Biochemist: One helical arginine on our target, an AlpA family phage regulatory protein from Pseudomonadota, meets two antibody glutamates at once.

The target sequence is: MTEHELRAQLLERYGPVLGGGELRKVLGFSTAGAFRQATLRGTVPVPTFTVPNRRGRFALTQEVARWLYERRRTAIVPA

The starting Fv, with heavy (HC) and light (LC) chains each numbered sequentially, is: VH: QVQLQQSGAELVRPGTSVKVSCKASGYISPVDFIEWIKQRPGQGLEWIGVINMPLSLTNYNEKFRVKATLTADKSSSTAYMQLSSLTSDDSAVYFCARTEFQYWGQGTLVTVSA VL: DIVMTQAAPSVPVTPGESVSISCRSSKSLLDSYGDNDLFWFLQRPGQSPQVLIYRATNRLSGVPDRFSGSGSGTAFTLRISRVEAEDVGVYYCMQTLETPFTFGSGTRLEIK

Computed backbone of the complex, before any changes:
Amino acid sequence: MTEHELRAQLLERYGPVLGGGELRKVLGFSTAGAFRQATLRGTVPVPTFTVPNRRGRFALTQEVARWLYERRRTAIVPA
Amino acid sequence: QVQLQQSGAELVRPGTSVKVSCKASGYISPVDFIEWIKQRPGQGLEWIGVINMPLSLTNYNEKFRVKATLTADKSSSTAYMQLSSLTSDDSAVYFCARTEFQYWGQGTLVTVSA
Amino acid sequence: DIVMTQAAPSVPVTPGESVSISCRSSKSLLDSYGDNDLFWFLQRPGQSPQVLIYRATNRLSGVPDRFSGSGSGTAFTLRISRVEAEDVGVYYCMQTLETPFTFGSGTRLEIK
Repeated sequence: MTEHELRAQLLERYGPVLGGGELRKVLGFSTAGAFRQATLRGTVPVPTFTVPNRRGRFALTQEVARWLYERRRTAIVPA
Repeated sequence: QVQLQQSGAELVRPGTSVKVSCKASGYISPVDFIEWIKQRPGQGLEWIGVINMPLSLTNYNEKFRVKATLTADKSSSTAYMQLSSLTSDDSAVYFCARTEFQYWGQGTLVTVSA
Repeated sequence: DIVMTQAAPSVPVTPGESVSISCRSSKSLLDSYGDNDLFWFLQRPGQSPQVLIYRATNRLSGVPDRFSGSGSGTAFTLRISRVEAEDVGVYYCMQTLETPFTFGSGTRLEIK
């Protein structure tokens, strides 16, 4: 799957903004606690932001798609 | 250690369907893509398509878009490929591969016999 | 679709000698990261394919250093120095720049 195709499919499924449990799951955090700790430490692997009158943190779907594709590219080296 | 285990050989009749499984061992990450590859006897290799295991995102070679359906069950860490409306041209070994083609299943022979 | 051409269907070699296998693509395989999206595989008789080289020039961990990849753009070469009996099989190139991913027709390495 190319980066363009991955981005298009994520945009179709989630729209331009990902948040909450969906963002956590797509980024691979197994628990809400793990995601909260990463947020507090600034170790979430994509830029996140808050939205007025909405709980939790959000990310642009295109940033998530880029991160997933880059992680896929770097996975080939570990043996 | 085996990373991908495929289901056994299939002998099937024309016009039927078959479902091949590919069980992944170990951790399923957000970047876990399972590729499917066809090899006809004495022939080269053809890429069928790909599925992302955690999210079930798919992309198909257009040649196989009607023939093949890719699915995944993340609770069992198993990817599936269903081949429909089987003909003799579908007789081949089918491979699954993981982690940018680094790990391959052992292959599943499908024989379509009248 | 990107066409991958391996002009030689087979290459004979004497054990201990070196051999080169060529692969050409109908389009440059250079991606936006500056890498050439080309794999080299070996398929030994009765086995699944295995990766030797990724991104045209990088050896996968565990692959002997007598295997090396070179080339860029549309022309690529796999070199095998000091060929051993275990190197017998079919060598495929494959591009992953664009879907559908496409393979060359293969080059069979044969011991004389």

Structural biologist: That is target R72, paired with HC E35 and E100. Structures and outcomes here are computed rather than measured, with binding effects predicted by scoring computational models of the interface.

Biochemist: What does LC Y54->F do? This framework tyrosine rests against target I76 and V77.

Structural biologist: The modelled interaction gets much stronger, and this variant becomes the parent sequence. Phenylalanine also reaches target P78, while LC R59 and L60 engage the same tail and LC F39 leaves it. Losing the hydroxyl probably suits this nonpolar stretch.

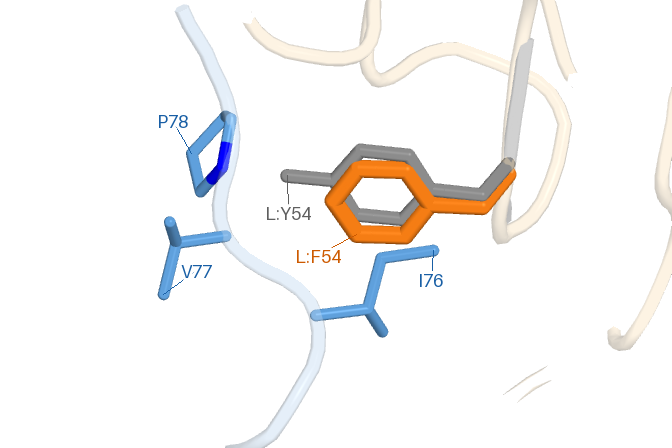
LC Y54->F, with the old side chain gray, the new one orange, and target I76, V77 and P78 blue. Throughout, dashed lines are the polar contacts of just the one model drawn; a bond that most other predictions lack is treated as absent in the text.

Biochemist: And HC P54->H with LC F101->W? The proline has no steady partner, and the phenylalanine grazes target M1 and R72.

Structural biologist: The pair is predicted to be advantageous, so both stay. Histidine hydrogen-bonds to the target K25 backbone, and tryptophan lies against target M1 and T2. Either could explain the gain.

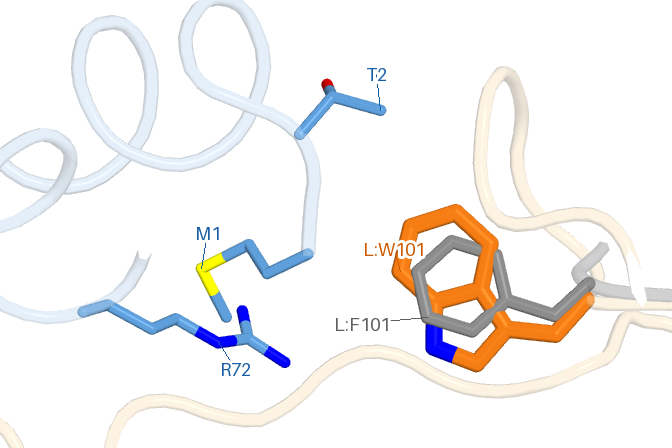
LC F101->W beside target M1, T2 and R72.

Biochemist: What about HC E35->G with HC T58->S? The glutamate pairs with target R72, and the threonine's backbone bonds to target Q9.

Structural biologist: That variant is far inferior by the score. Serine keeps the backbone bond, but the salt bridge disappears and LC W101 loses target M1 and T2. I suspect the missing charge, though neither mutation is tested alone.

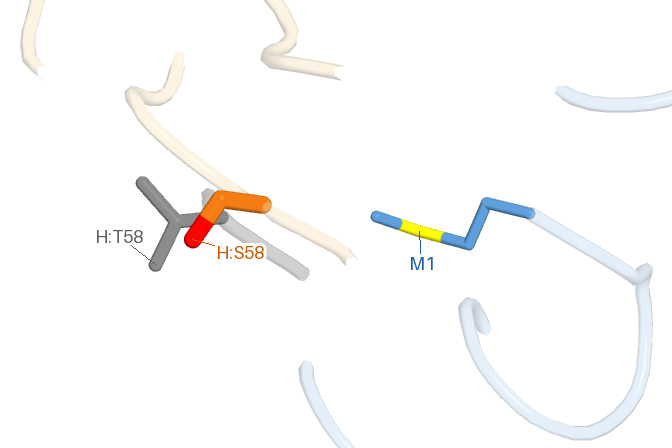
HC T58->S, shown with target M1.

Biochemist: Suppose the ring covering target I76, V77 and P78 changes through LC F54->Y?

Structural biologist: Binding is less likely, by the model, so phenylalanine stays. Tyrosine loses target V77, although LC S61 picks it up. The hydroxyl seems to alter how the tail sits.

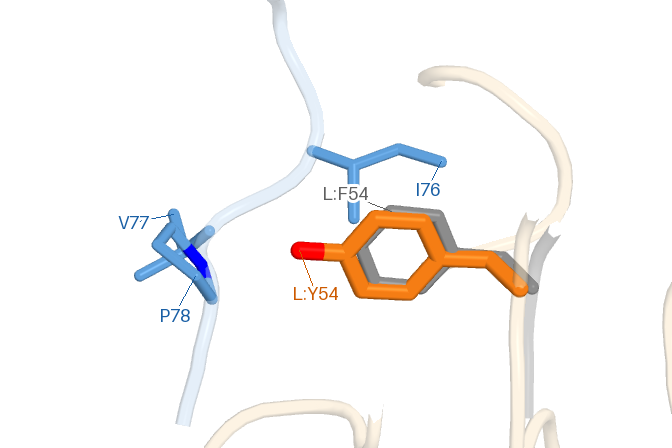
LC F54->Y beside target I76, V77 and P78.

Biochemist: HC N52, in CDR-H2, has no steady target contact. How does HC N52->F fare?

Structural biologist: It is predicted to stabilize the complex and joins the parent sequence. The ring reaches target L6 and L68, while HC V31 lets go of the latter. It plausibly fills a hydrophobic gap that asparagine leaves open.

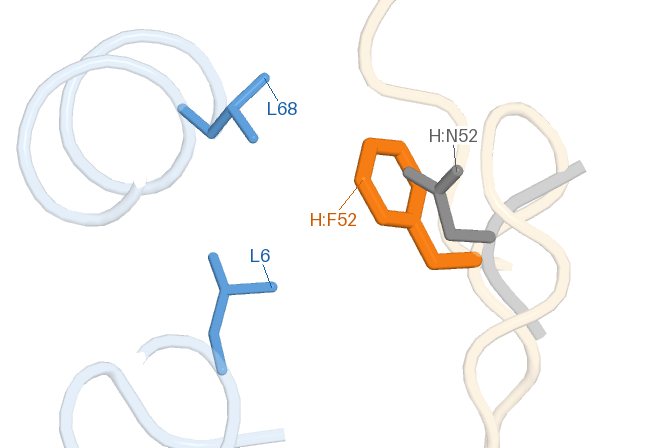
HC N52->F with target L6 and L68.

Biochemist: In that background, what does LC F54->Y do? The phenylalanine still touches target I76, V77 and P78.

Structural biologist: The modelled interaction gets weaker, and the mutation is dropped. Tyrosine again misses target V77. In each background it covers only two of the three tail residues, which may explain the preference.

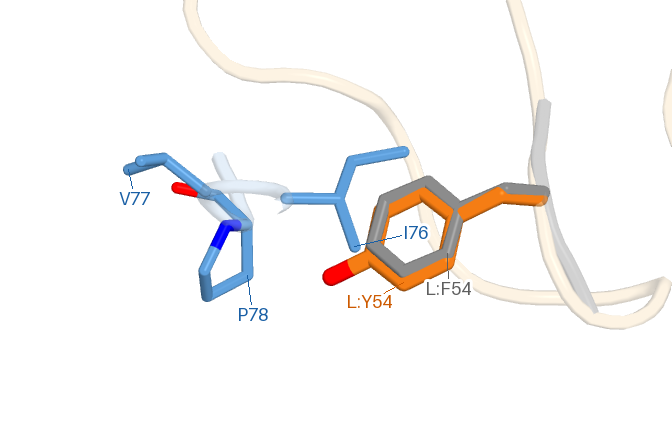
LC F54->Y against target I76, V77 and P78.

Biochemist: LC R55, in CDR-L2, leans on target R73 and bonds to its backbone, with their positive charges close together. What about LC R55->Y?

Structural biologist: It is predicted to be damaging, so arginine remains. Tyrosine only brushes target R73. The lost bond and packing apparently outweigh both the relief from repulsion and a salt bridge gained by LC D31.

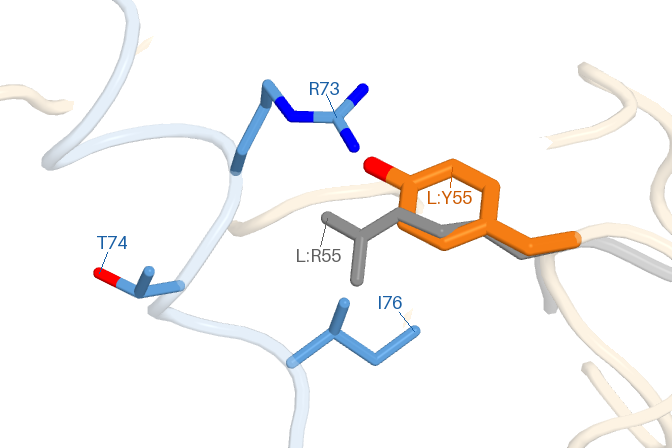
LC R55->Y near target R73, T74 and I76.

Biochemist: And LC T99->L, in CDR-L3? The threonine touches target E5 and hydrogen-bonds to it.

Structural biologist: That is inferior by the score and is set aside. Leucine contacts target M1 and E5 but cannot supply the hydrogen bond, and HC E35 loses its bridge to target R72. Those polar losses may cost more than the added packing returns.

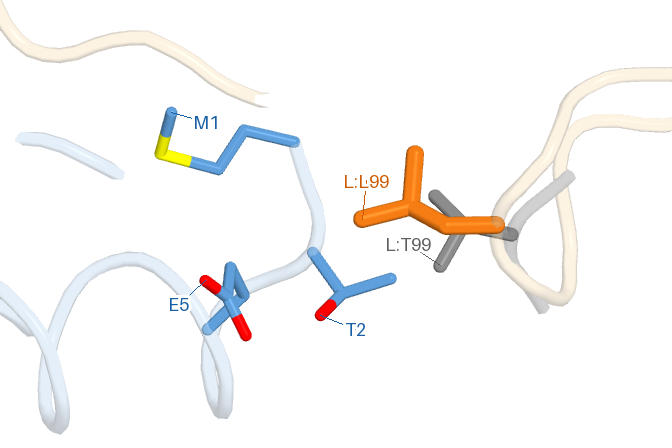
LC T99->L with target M1, T2 and E5.

Biochemist: How about HC H54->V with LC N58->F? The histidine bonds to the backbone of target K25 and V26, and the asparagine rests on target P78.

Structural biologist: Together they are predicted to destabilize the complex, and neither is kept. Phenylalanine retains the target P78 contact, but valine scarcely reaches target K25. The lost hydrogen bonds are the likelier cause, though the effects are not separated.

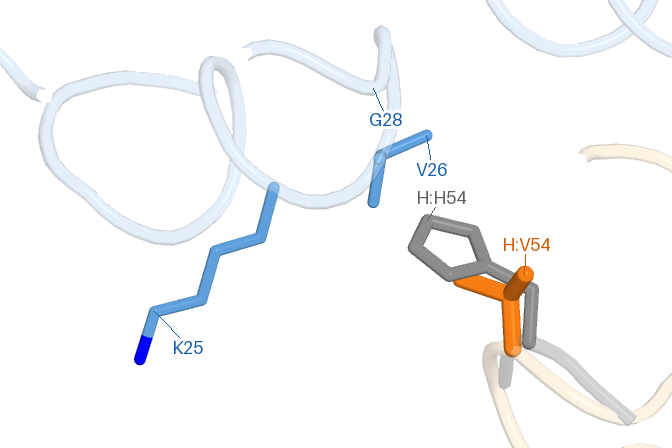
HC H54->V near target K25, V26 and G28.

Biochemist: HC P30, in CDR-H1, has no steady partner in this parent sequence. What comes of HC P30->I?

Structural biologist: The variant is more likely to bind, by the model, and is carried forward. Isoleucine only skims target V26, L27, G28, W67 and R71, while LC D31 gains a salt bridge to target R73. Such light local contacts do not clearly explain the improvement.

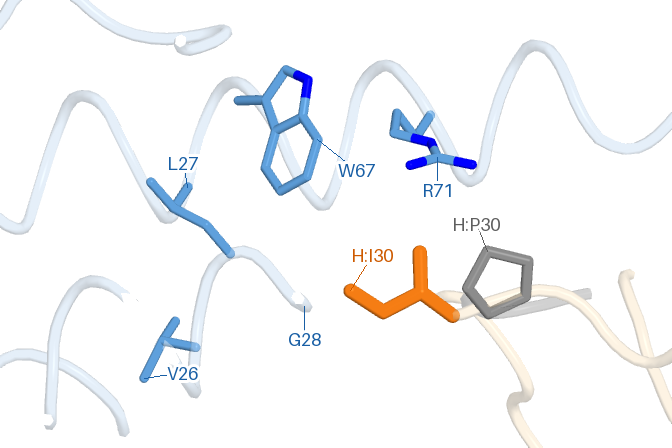
HC P30->I among target V26, L27, G28, W67 and R71.

Biochemist: What of HC F33->E with HC L57->E? The phenylalanine sits against target M1 and R72, the leucine against target Q9.

Structural biologist: They are predicted to be severely damaging, and the parent sequence stands. The model cannot place this variant reliably, so its contacts are unknown. Burying charges where nonpolar side chains sat could be costly.

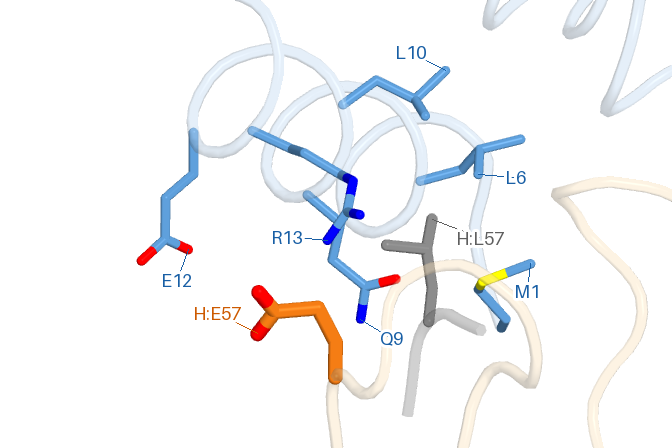
HC L57->E with target residues including L6, Q9, L10 and R13.

Biochemist: And LC T99->K, at the threonine that hydrogen-bonds to target E5?

Structural biologist: The modelled interaction weakens, so threonine stays. Lysine touches target E5 but forms no salt bridge, despite its opposite charge. As with leucine, the missing hydrogen bond probably matters.

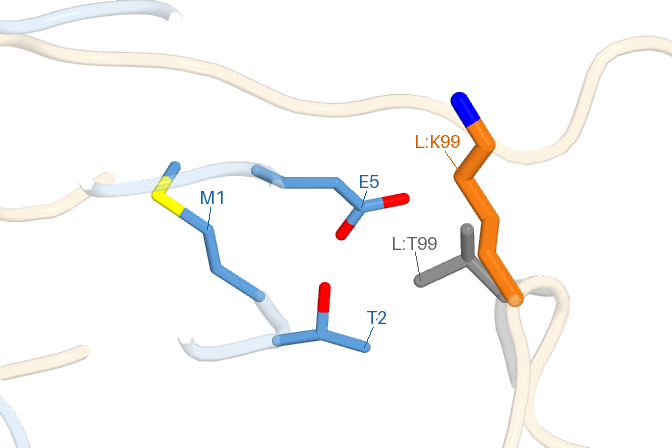
LC T99->K beside target M1, T2 and E5.

Biochemist: What happens with LC F54->V, where the ring spans target I76, V77 and P78?

Structural biologist: It is inferior by the score and is not adopted. Valine reaches only target I76, and target R73 loses its bridge to LC D31 and its packing with LC R55. Valine is hydrophobic but presumably too small.

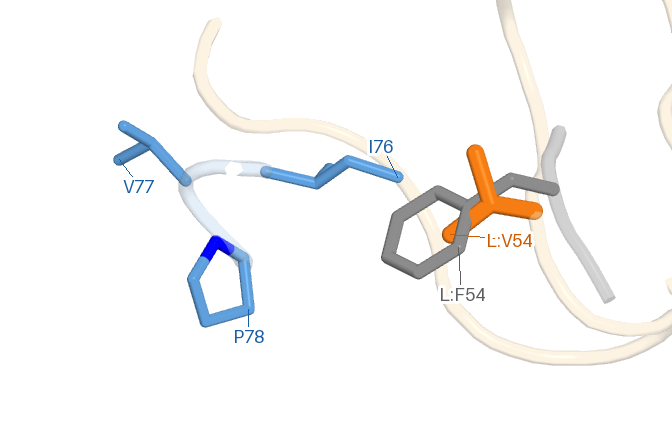
LC F54->V with target I76, V77 and P78.

Biochemist: How about HC S56->G with LC L97->R? The serine just grazes target R13, and the leucine target T2.

Structural biologist: The pair is predicted to be tolerated, with essentially no change, so the parent sequence is retained. Both new residues make the same glancing contacts, suggesting that these positions are peripheral.

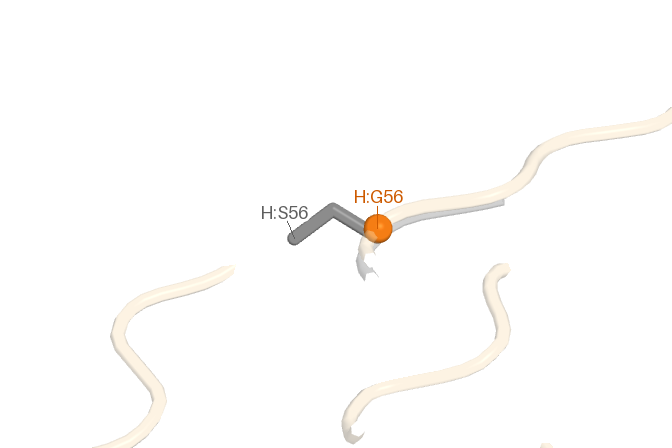
HC S56->G, with no target residue near enough to draw.

Biochemist: And HC F33->A with HC L55->G? The phenylalanine contacts target M1 and R72, while the leucine touches target V26 and bonds through its backbone to target R13.

Structural biologist: That variant is far less likely to bind, by the model, and is discarded. Alanine hardly reaches target R72, and glycine has no steady partner. HC F52 also slips off target L6 and L68, and HC H54 loses its bond to target K25. Removing this bulk probably unsettles neighboring contacts, though each mutation's share is unknown.

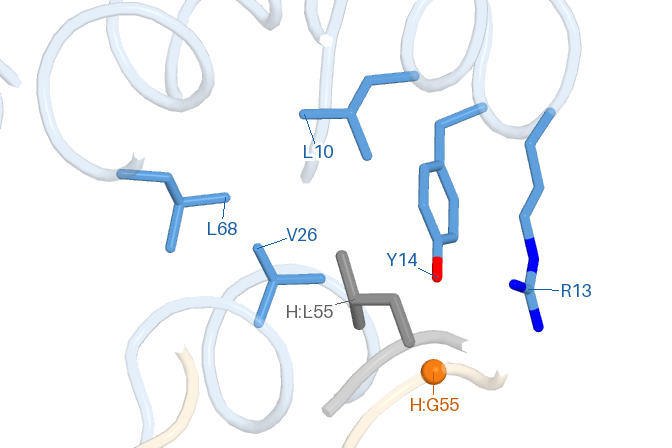
HC L55->G near target L10, R13, Y14, V26 and L68.

Biochemist: Which design is best overall?

Structural biologist: The one carrying HC P30->I, N52->F and P54->H with LC Y54->F and F101->W. It is far superior to the start by the score, and its interface is confidently predicted.

Its sequence is: VH: QVQLQQSGAELVRPGTSVKVSCKASGYISIVDFIEWIKQRPGQGLEWIGVIFMHLSLTNYNEKFRVKATLTADKSSSTAYMQLSSLTSDDSAVYFCARTEFQYWGQGTLVTVSA VL: DIVMTQAAPSVPVTPGESVSISCRSSKSLLDSYGDNDLFWFLQRPGQSPQVLIFRATNRLSGVPDRFSGSGSGTAFTLRISRVEAEDVGVYYCMQTLETPWTFGSGTRLEIK

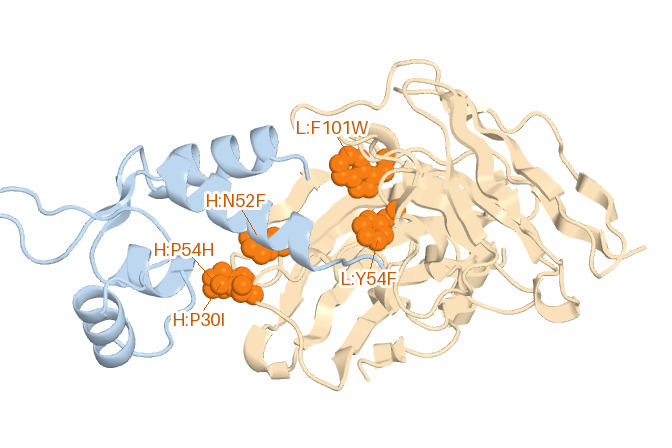
The final complex, with the target pale blue, the binder pale orange, and side chains differing from the start as orange spheres.

Biochemist: So what does this target want from a binder?

Structural biologist: The predictions favor phenylalanine at LC 54 across the target's I76 to P78 tail, another at HC 52 against target L6 and L68, and isoleucine over proline at HC 30. They also favor hydrogen bonds from LC T99 to target E5 and from LC R55 to the target R73 backbone. In the best model, acidic residues meet the arginines: HC E35 and E100 at target R72, and LC D31 and D35 at target R73.

Paired mutations suggest, less directly, keeping bulky nonpolar side chains at HC F33, HC L55 and LC W101, and a hydrogen-bond donor at HC H54. The predictions discourage tyrosine or valine at LC 54, shrinking or charging the HC packing residues, and trading a hydrogen bond for bulk or a merely complementary charge.